Q: How does a binder grip a surface where greasy side chains sit among serines, threonines and charges of both signs? It has to cover the nonpolar parts without leaving polar groups buried and unpaired. That is the problem at this mostly helical site on an anti-sigma factor antagonist from Synechococcales.

The target sequence is: MTQTASIRSDDVLESDGAIKLRKVILSGRLDMLGMEEIALKLTSLTAIKPLPVILDLRDVSFLASIGIRSIISSARALDQKGGRMVLLLGTNELVKATLESTGIDDVIPMVSDEDQAERDALARGSIDGATPA

The starting minibinder, 90 residues long, is: SREYLRQLQAIYDRLMRAADAFNAEVAKGRSPESLRKQRVLRLRVFAIFDEFVELAYKVRKEGKESEEIRELKAKAKAAIFRFLLHDGGD

In silico complex, binder last:
């Protein structure tokens, strides 16, 4: 049985309408087929503007290492533009074990608490969410 | 257990052979034929690593993770970490 991968976003705004923080929510199976379905939108949401980004993995049912490679590519592209990525994990222990087994947590912060993810994304680097795009 | 260690070692050996094959293909350059082969070999490396992680996770959940298995997991982690960051074809 094949589960569909999906991606959506939710922006937290400053009072002046500038984007303070972008939440990118992934769900389903992030294997070769799943990544083909979402890769362009993942790039569009993460690699264009230098935003603080939470990549929310709480609804991911399976994460293959090819999906982890795509996440690293997005995080590096975002970092090159001055943005920052934080991974938000849920309760899927195999997803967590796969991420930890790659060593990606040495490159991209991983947290399980949504409020902590927001604090980490906003505090990371020199990114000021009030700065207009 | 020793049975799980042998299984994980076999997957690790396959992983290292697949990584070596990828690196050898990268060394041939960037012709369209070689780039196509590099993509296939990269997917194989990732698929083998996923096999390793799934078995390693099962072993841990069963409470059968020996020191030798932990050492092997560290080797696999080091191998894939470098591969994920620097796959030679960038």
């Amino acid at each position: 049985m094949t589960q569909t991968a999906s991606i959506r976003s939710d922006d937290v705004l400053e009072s002046d309408g500038a984007i303070k923080l972008r939440k990118v929510i992934l769900s389903g199976r992030l294997d070769m087929l799943g990544m083909e379905e979402i890769a362009l939108k993942l790039t569009s949401l993460t690699a264009i503007k230098p935003l603080p980004v939470i990549l929310d993995l709480r609804d991911v049912s399976f994460l293959a290492s090819i999906g982890i490679r795509s996440i690293i590519s997005s995080a590096r592209a975002l970092d090159q533009k001055g943005g920052r990525m934080v991974l938000l994990l849920g309760t899927n222990e195999l997803v967590k074990a796969t991420l930890e087994s790659t060593g990606i947590d040495d490159v991209i912060p991983m947290v399980s608490d949504e409020d902590q993810a927001e604090r980490d994304a906003l505090a990371r680097g020199s990114i000021d969410g009030a700065t207009p795009a | 257990s020793r049975e799980y260690l042998r299984q994980l070692q076999a997957i690790y050996d396959r992983l290292m052979r697949a990584a070596d094959a990828f690196n050898a293909e990268v060394a041939k350059g960037r012709s369209p034929e070689s780039l196509r082969k590099q993509r296939v070999l990269r997917l194989r490396v990732f698929a083998i690593f996923d096999e390793f992680v799934e078995l390693a996770y099962k072993v841990r959940k069963e409470g059968k993770e020996s020191e030798e298995i932990r050492e092997l997991k560290a080797k696999a982690k080091a191998a894939i970490f470098r591969f994920l960051l620097h796959d030679g074809g960038d």

A: Every structure and every shift in binding here comes from prediction, not measurement. Each variant is built on and compared with the current lead, initially the starting design.

Q: What does F81T+L84W do in the binder's third helix?

A: It comes out far behind in the prediction. F81 lies against target T102, G103 and V107, and L84 against target R69, I72 and T102. The variant cannot be placed reliably. Lost nonpolar surface or crowding by tryptophan could be responsible.

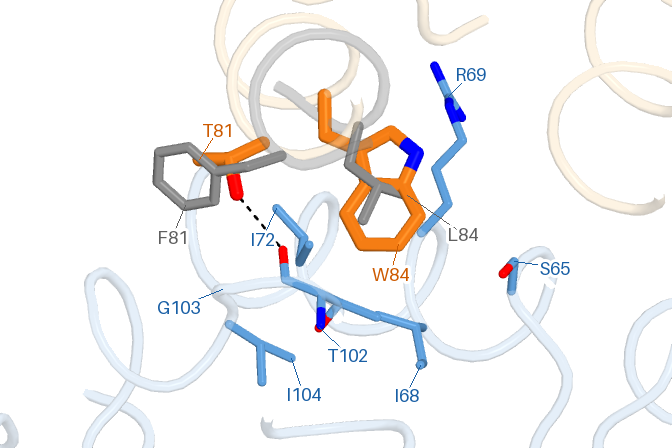
F81T+L84W is shown near target R69, I72, T102 and G103, with old side chains gray, new ones orange and target residues blue. The close-ups each come from a single predicted structure, whose polar contacts are dashed; the discussion ignores those that don't recur across predictions.

Q: And D50L+K77T?

A: A large reduction in affinity is expected. D50, in the second helix, hydrogen-bonds to both the backbone and side chain of target S65, while K77, in the third, touches target S101 and G103. No dependable bound arrangement emerges, but leucine cannot make aspartate's hydrogen bonds, a plausible cost.

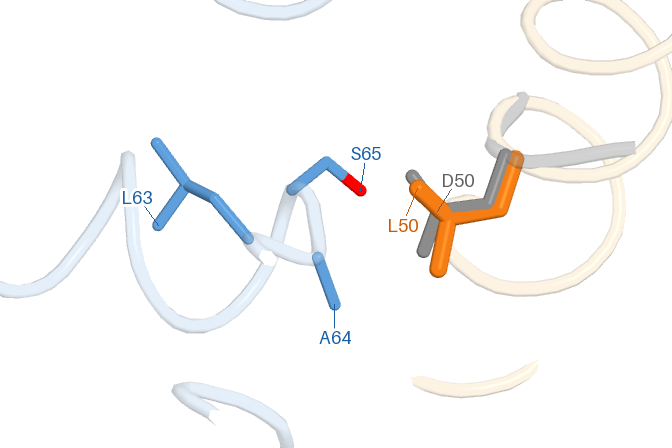
D50L is overlaid on the earlier design's pose beside target L63, A64 and S65.

Q: What about Y57F, in the second helix?

A: It comes out ahead in the prediction and becomes the current lead. Both rings rest on target E93, L94 and A97, and binder K61 gains a salt bridge to E93. Removing the hydroxyl may suit this partly nonpolar patch or make room for that charge pair.

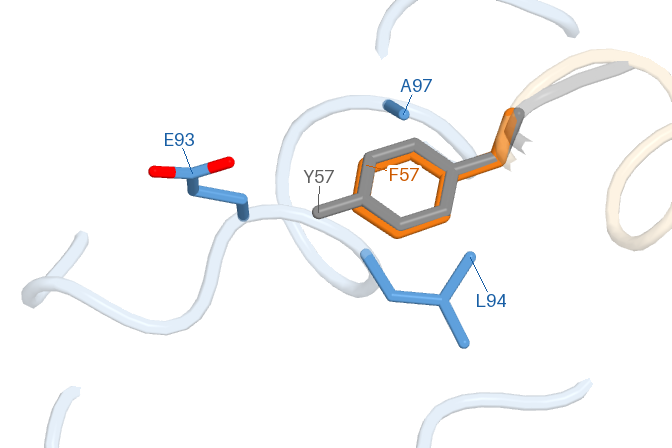
Y57F appears with target E93, L94 and A97.

Q: How does F81K+R82P+L85M fare in the third helix?

A: It is expected to enhance affinity, and all three changes carry forward. K81 trades the ring's contacts with target G103 and V107 for a salt bridge to D106. M85 keeps leucine's backbone hydrogen bond to target R76 and also reaches the nonpolar I72 and V107. Position 82 has no lasting contact either way. Elsewhere, binder V53 gains packing while R42 and I80 lose some. Methionine's reach may help, but no change is isolated.

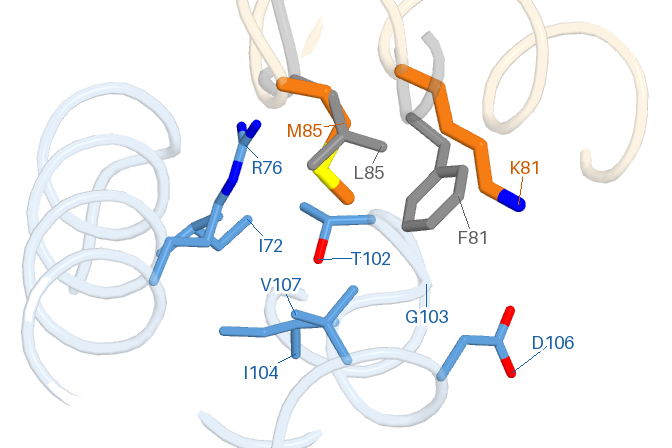
F81K+L85M is drawn with target I72, R76, D106 and V107.

Q: What follows from F46H+V53E+M85H?

A: The variant falls far behind in the prediction. In the second helix, H46 retains phenylalanine's contacts with target S65, I66 and R69 and adds a hydrogen bond to S65. E53 hydrogen-bonds to target S101 but gives up valine's packing there and at T98, and H85 loses target I72 and V107. The new polar bonds apparently do not repay the lost packing.

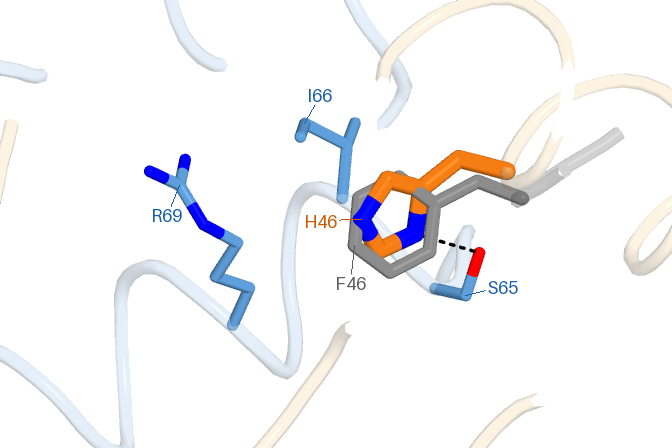
F46H is shown beside target S65, I66 and R69.

Q: And F46K+K61L, both in the second helix?

A: This pair is expected to reduce affinity sharply. K46 stays on target S65 but loses I66 and R69, and L61 gives up the salt bridge to target E93. Either loss could matter, as could placing another positive charge near R69.

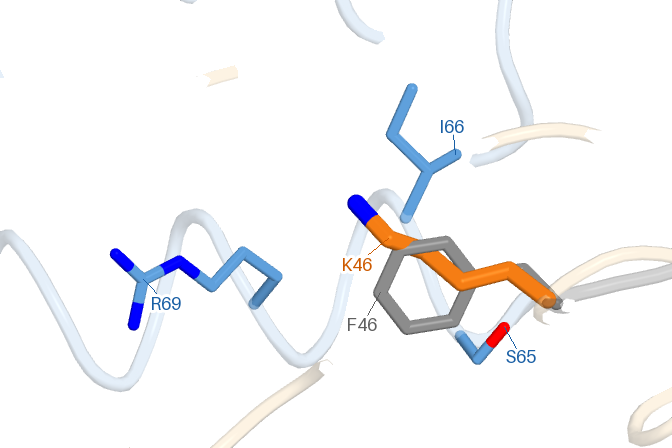
F46K appears with target S65, I66 and R69.

Q: What happens with F46W+F49I?

A: The prediction puts it far behind. In the current lead, F46 covers target S65, I66 and R69, and F49, one turn along, covers S65, S101 and T102. The variant's placement is uncertain. Both replacements are hydrophobic, which suggests that shape matters at one or both positions.

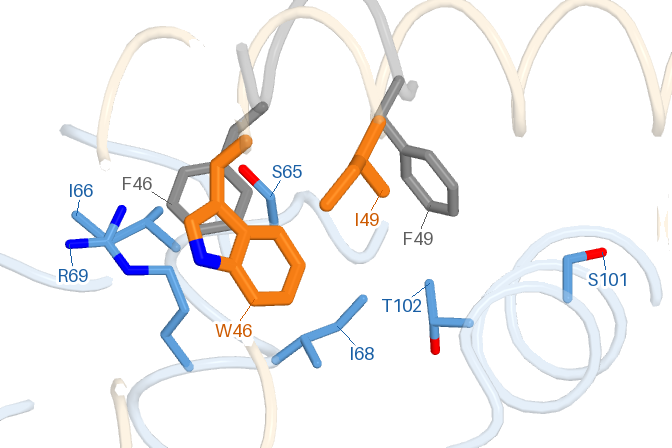
F46W+F49I is drawn among target S65, I66, R69, S101 and T102.

Q: How about F57R+F83E+L84W?

A: Expected affinity drops steeply. F57 lies on the patch around target L94, F83 only grazes target R69, and L84 meets R69 and T102. The new contacts cannot be modelled with confidence. L84W now appears in two poorly ranked variants, which casts suspicion on its bulk, though it has company both times.

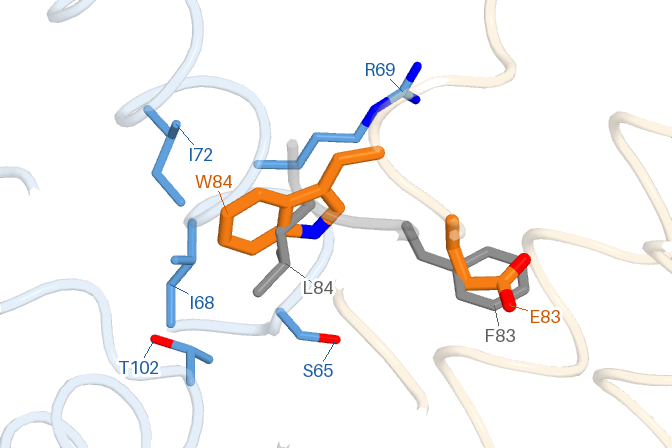
F83E+L84W is overlaid on the earlier design's pose near target R69, I72 and T102.

Q: What does F46Q+L84R give?

A: It also lands far behind in the prediction, with no trustworthy binding geometry. F46 and L84 both offer nonpolar surface to target R69. Polar replacements probably weaken that packing, and R84 may add repulsion.

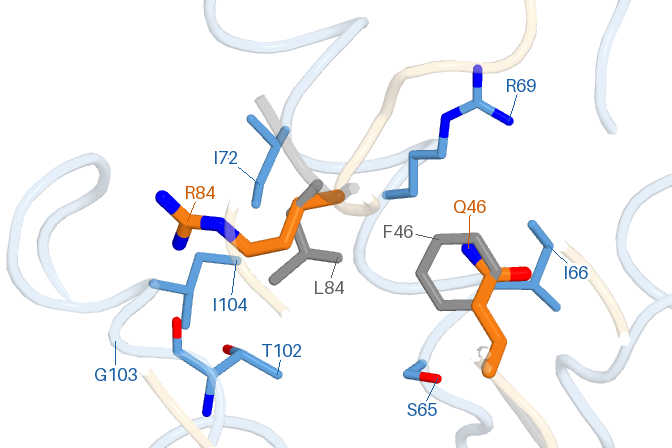
F46Q+L84R is overlaid on the earlier design's pose beside target S65, I66, R69 and T102.

Q: And S66P+K81F?

A: It comes out level in the prediction, so the current lead stays. Binder position 66, in a loop, makes no lasting target contact before or after. F81 exchanges the salt bridge to target D106 for contact with V107, possibly an even trade.

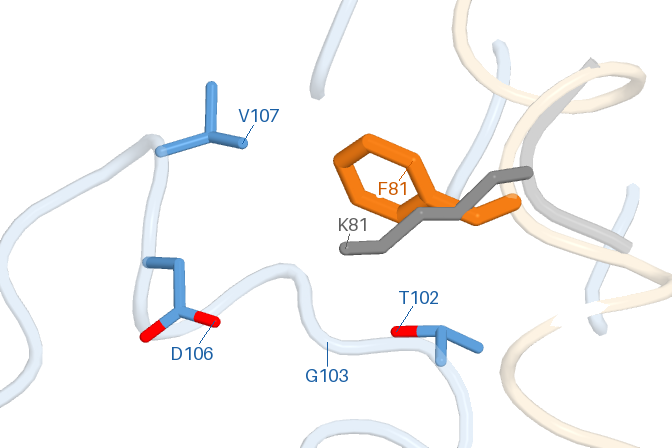
K81F is shown with target D106 and V107.

Q: What about A10R+S66T+K81F?

A: Expected affinity is essentially unchanged. Binder positions 10, in the first helix, and 66 stay out of steady contact, and F81 again swaps target D106 for V107. This hints that lysine at 81 is not the main source of the earlier gain.

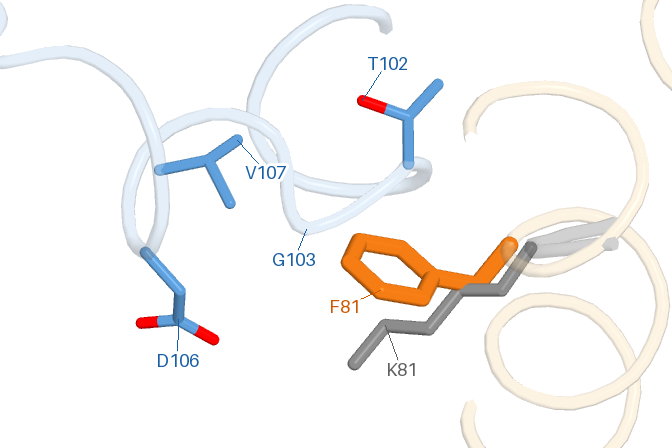
K81F appears near target T102, G103, D106 and V107.

Q: How does E54L+F83I compare?

A: It comes out ahead in the prediction and takes over as the current lead. In the second helix, E54 hardly reaches target L94, whereas L54 settles against it. Position 83 only brushes target R69 with either side chain. Binder R42 gains contact with R69, and K81 with target G103, while F46 loses its backbone hydrogen bond and F49 and V53 shed some packing. The nonpolar pairing of leucines is the likeliest explanation, though the two changes are not separated.

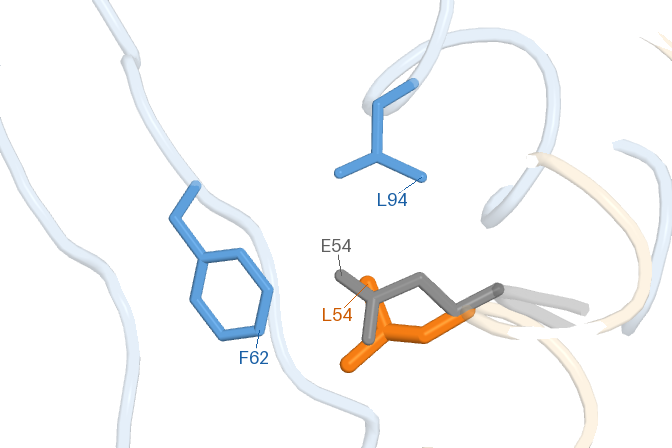
E54L is drawn beside target F62 and L94.

Q: What is the effect of L43Y+K81M?

A: The prediction is roughly a tie, and neither change is kept. In the second helix, Y43 covers target M32 and I66 as leucine does. M81 still touches target G103 but loses the hydrogen bond to its backbone and the salt bridge to D106. Gains and losses elsewhere may balance out.

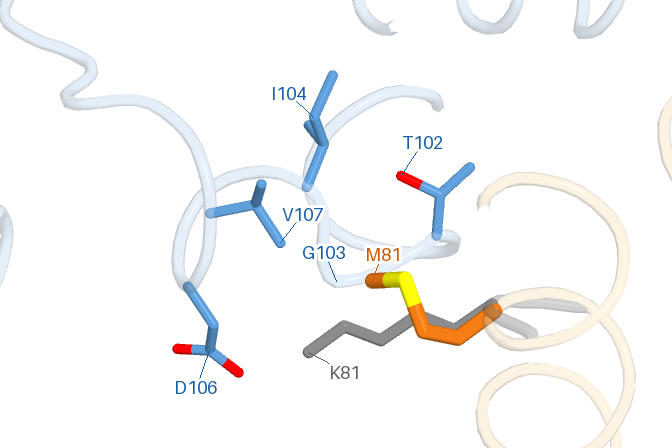
K81M is shown with target G103, D106 and V107.

Q: And R42K, in the second helix?

A: No appreciable shift in affinity is expected, so arginine stays. R42 leans against target R69 despite their like charges. K42 loses that packing and keeps the charge nearby, while binder D87 gains a salt bridge to R69, perhaps compensating.

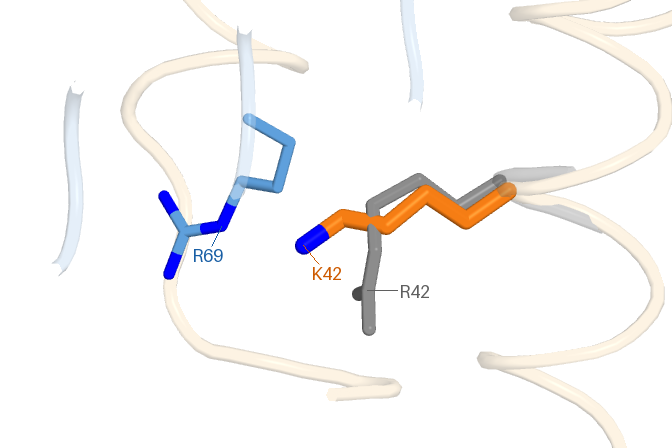
R42K appears beside target R69.

Q: What comes of K81F+D87M?

A: It runs about even with the current lead in the prediction and is not adopted. F81 lies against target G103 and V107, giving up lysine's polar bonds. In the binder's tail, M87 rests on target R76, which D87 only skims. The added packing brings no evident net benefit.

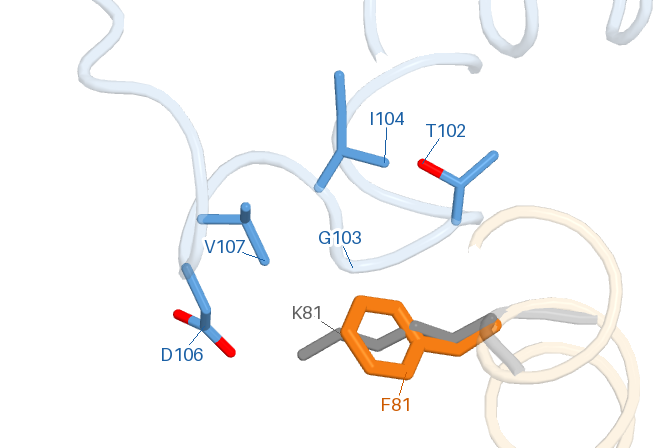
K81F is drawn near target G103, D106 and V107.

Q: How does R42W fare?

A: It is expected to reduce affinity. W42 still contacts target R69 and removes the like-charge pairing, yet binder L43 loses target I66, L84 loses target S65, and K81 loses its hydrogen bond to target G103. Binder F46 and K77 gain contacts, so the cause is unclear, but the bulky ring may disturb the fit.

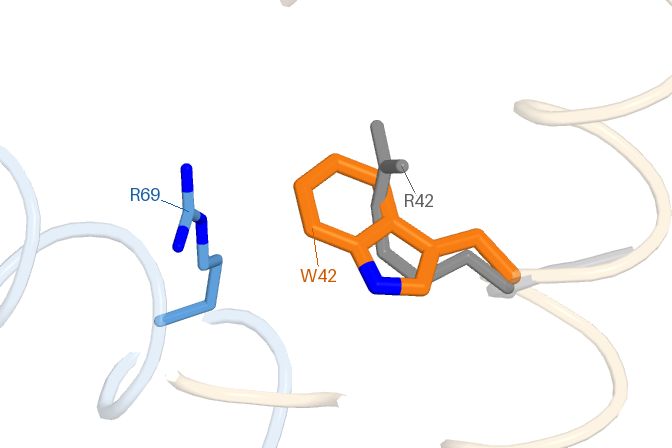
R42W is shown next to target R69.

Q: Which design is best overall?

A: The one carrying Y57F+F81K+R82P+L85M+E54L+F83I. It comes out far ahead of the start in the prediction, with a confidently modelled interface.

Its sequence is: SREYLRQLQAIYDRLMRAADAFNAEVAKGRSPESLRKQRVLRLRVFAIFDEFVLLAFKVRKEGKESEEIRELKAKAKAAIKPILMHDGGD

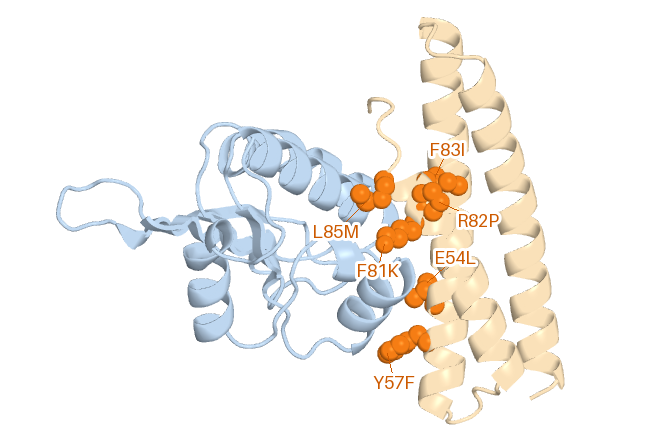
The whole final complex shows the target in pale blue, the binder in pale orange and side chains that differ from the start as orange spheres.

Q: What does this target want from a binder?

A: The predictions favor a nonpolar face across the second and third helices. Binder L43 and F46 cover target I66; F49, I80 and L84 gather around target T102; V53 meets target T98; L54 and F57 cover target L94; and M85 reaches target I72 and V107. At 57, phenylalanine is preferred to tyrosine.

Polar partners complete the modelled fit: binder D50 with target S65, K61 with target E93, and D90 with target R69. Binder position 81 appears to accept lysine, phenylalanine or methionine, and 42 takes arginine or lysine.

The predictions disfavor tryptophan at 42. With less certainty, because these changes come in combinations, they also argue against polar side chains at 46, reshaping the F46 and F49 pair, removing the hydrogen bonds of D50, and tryptophan or arginine at 84.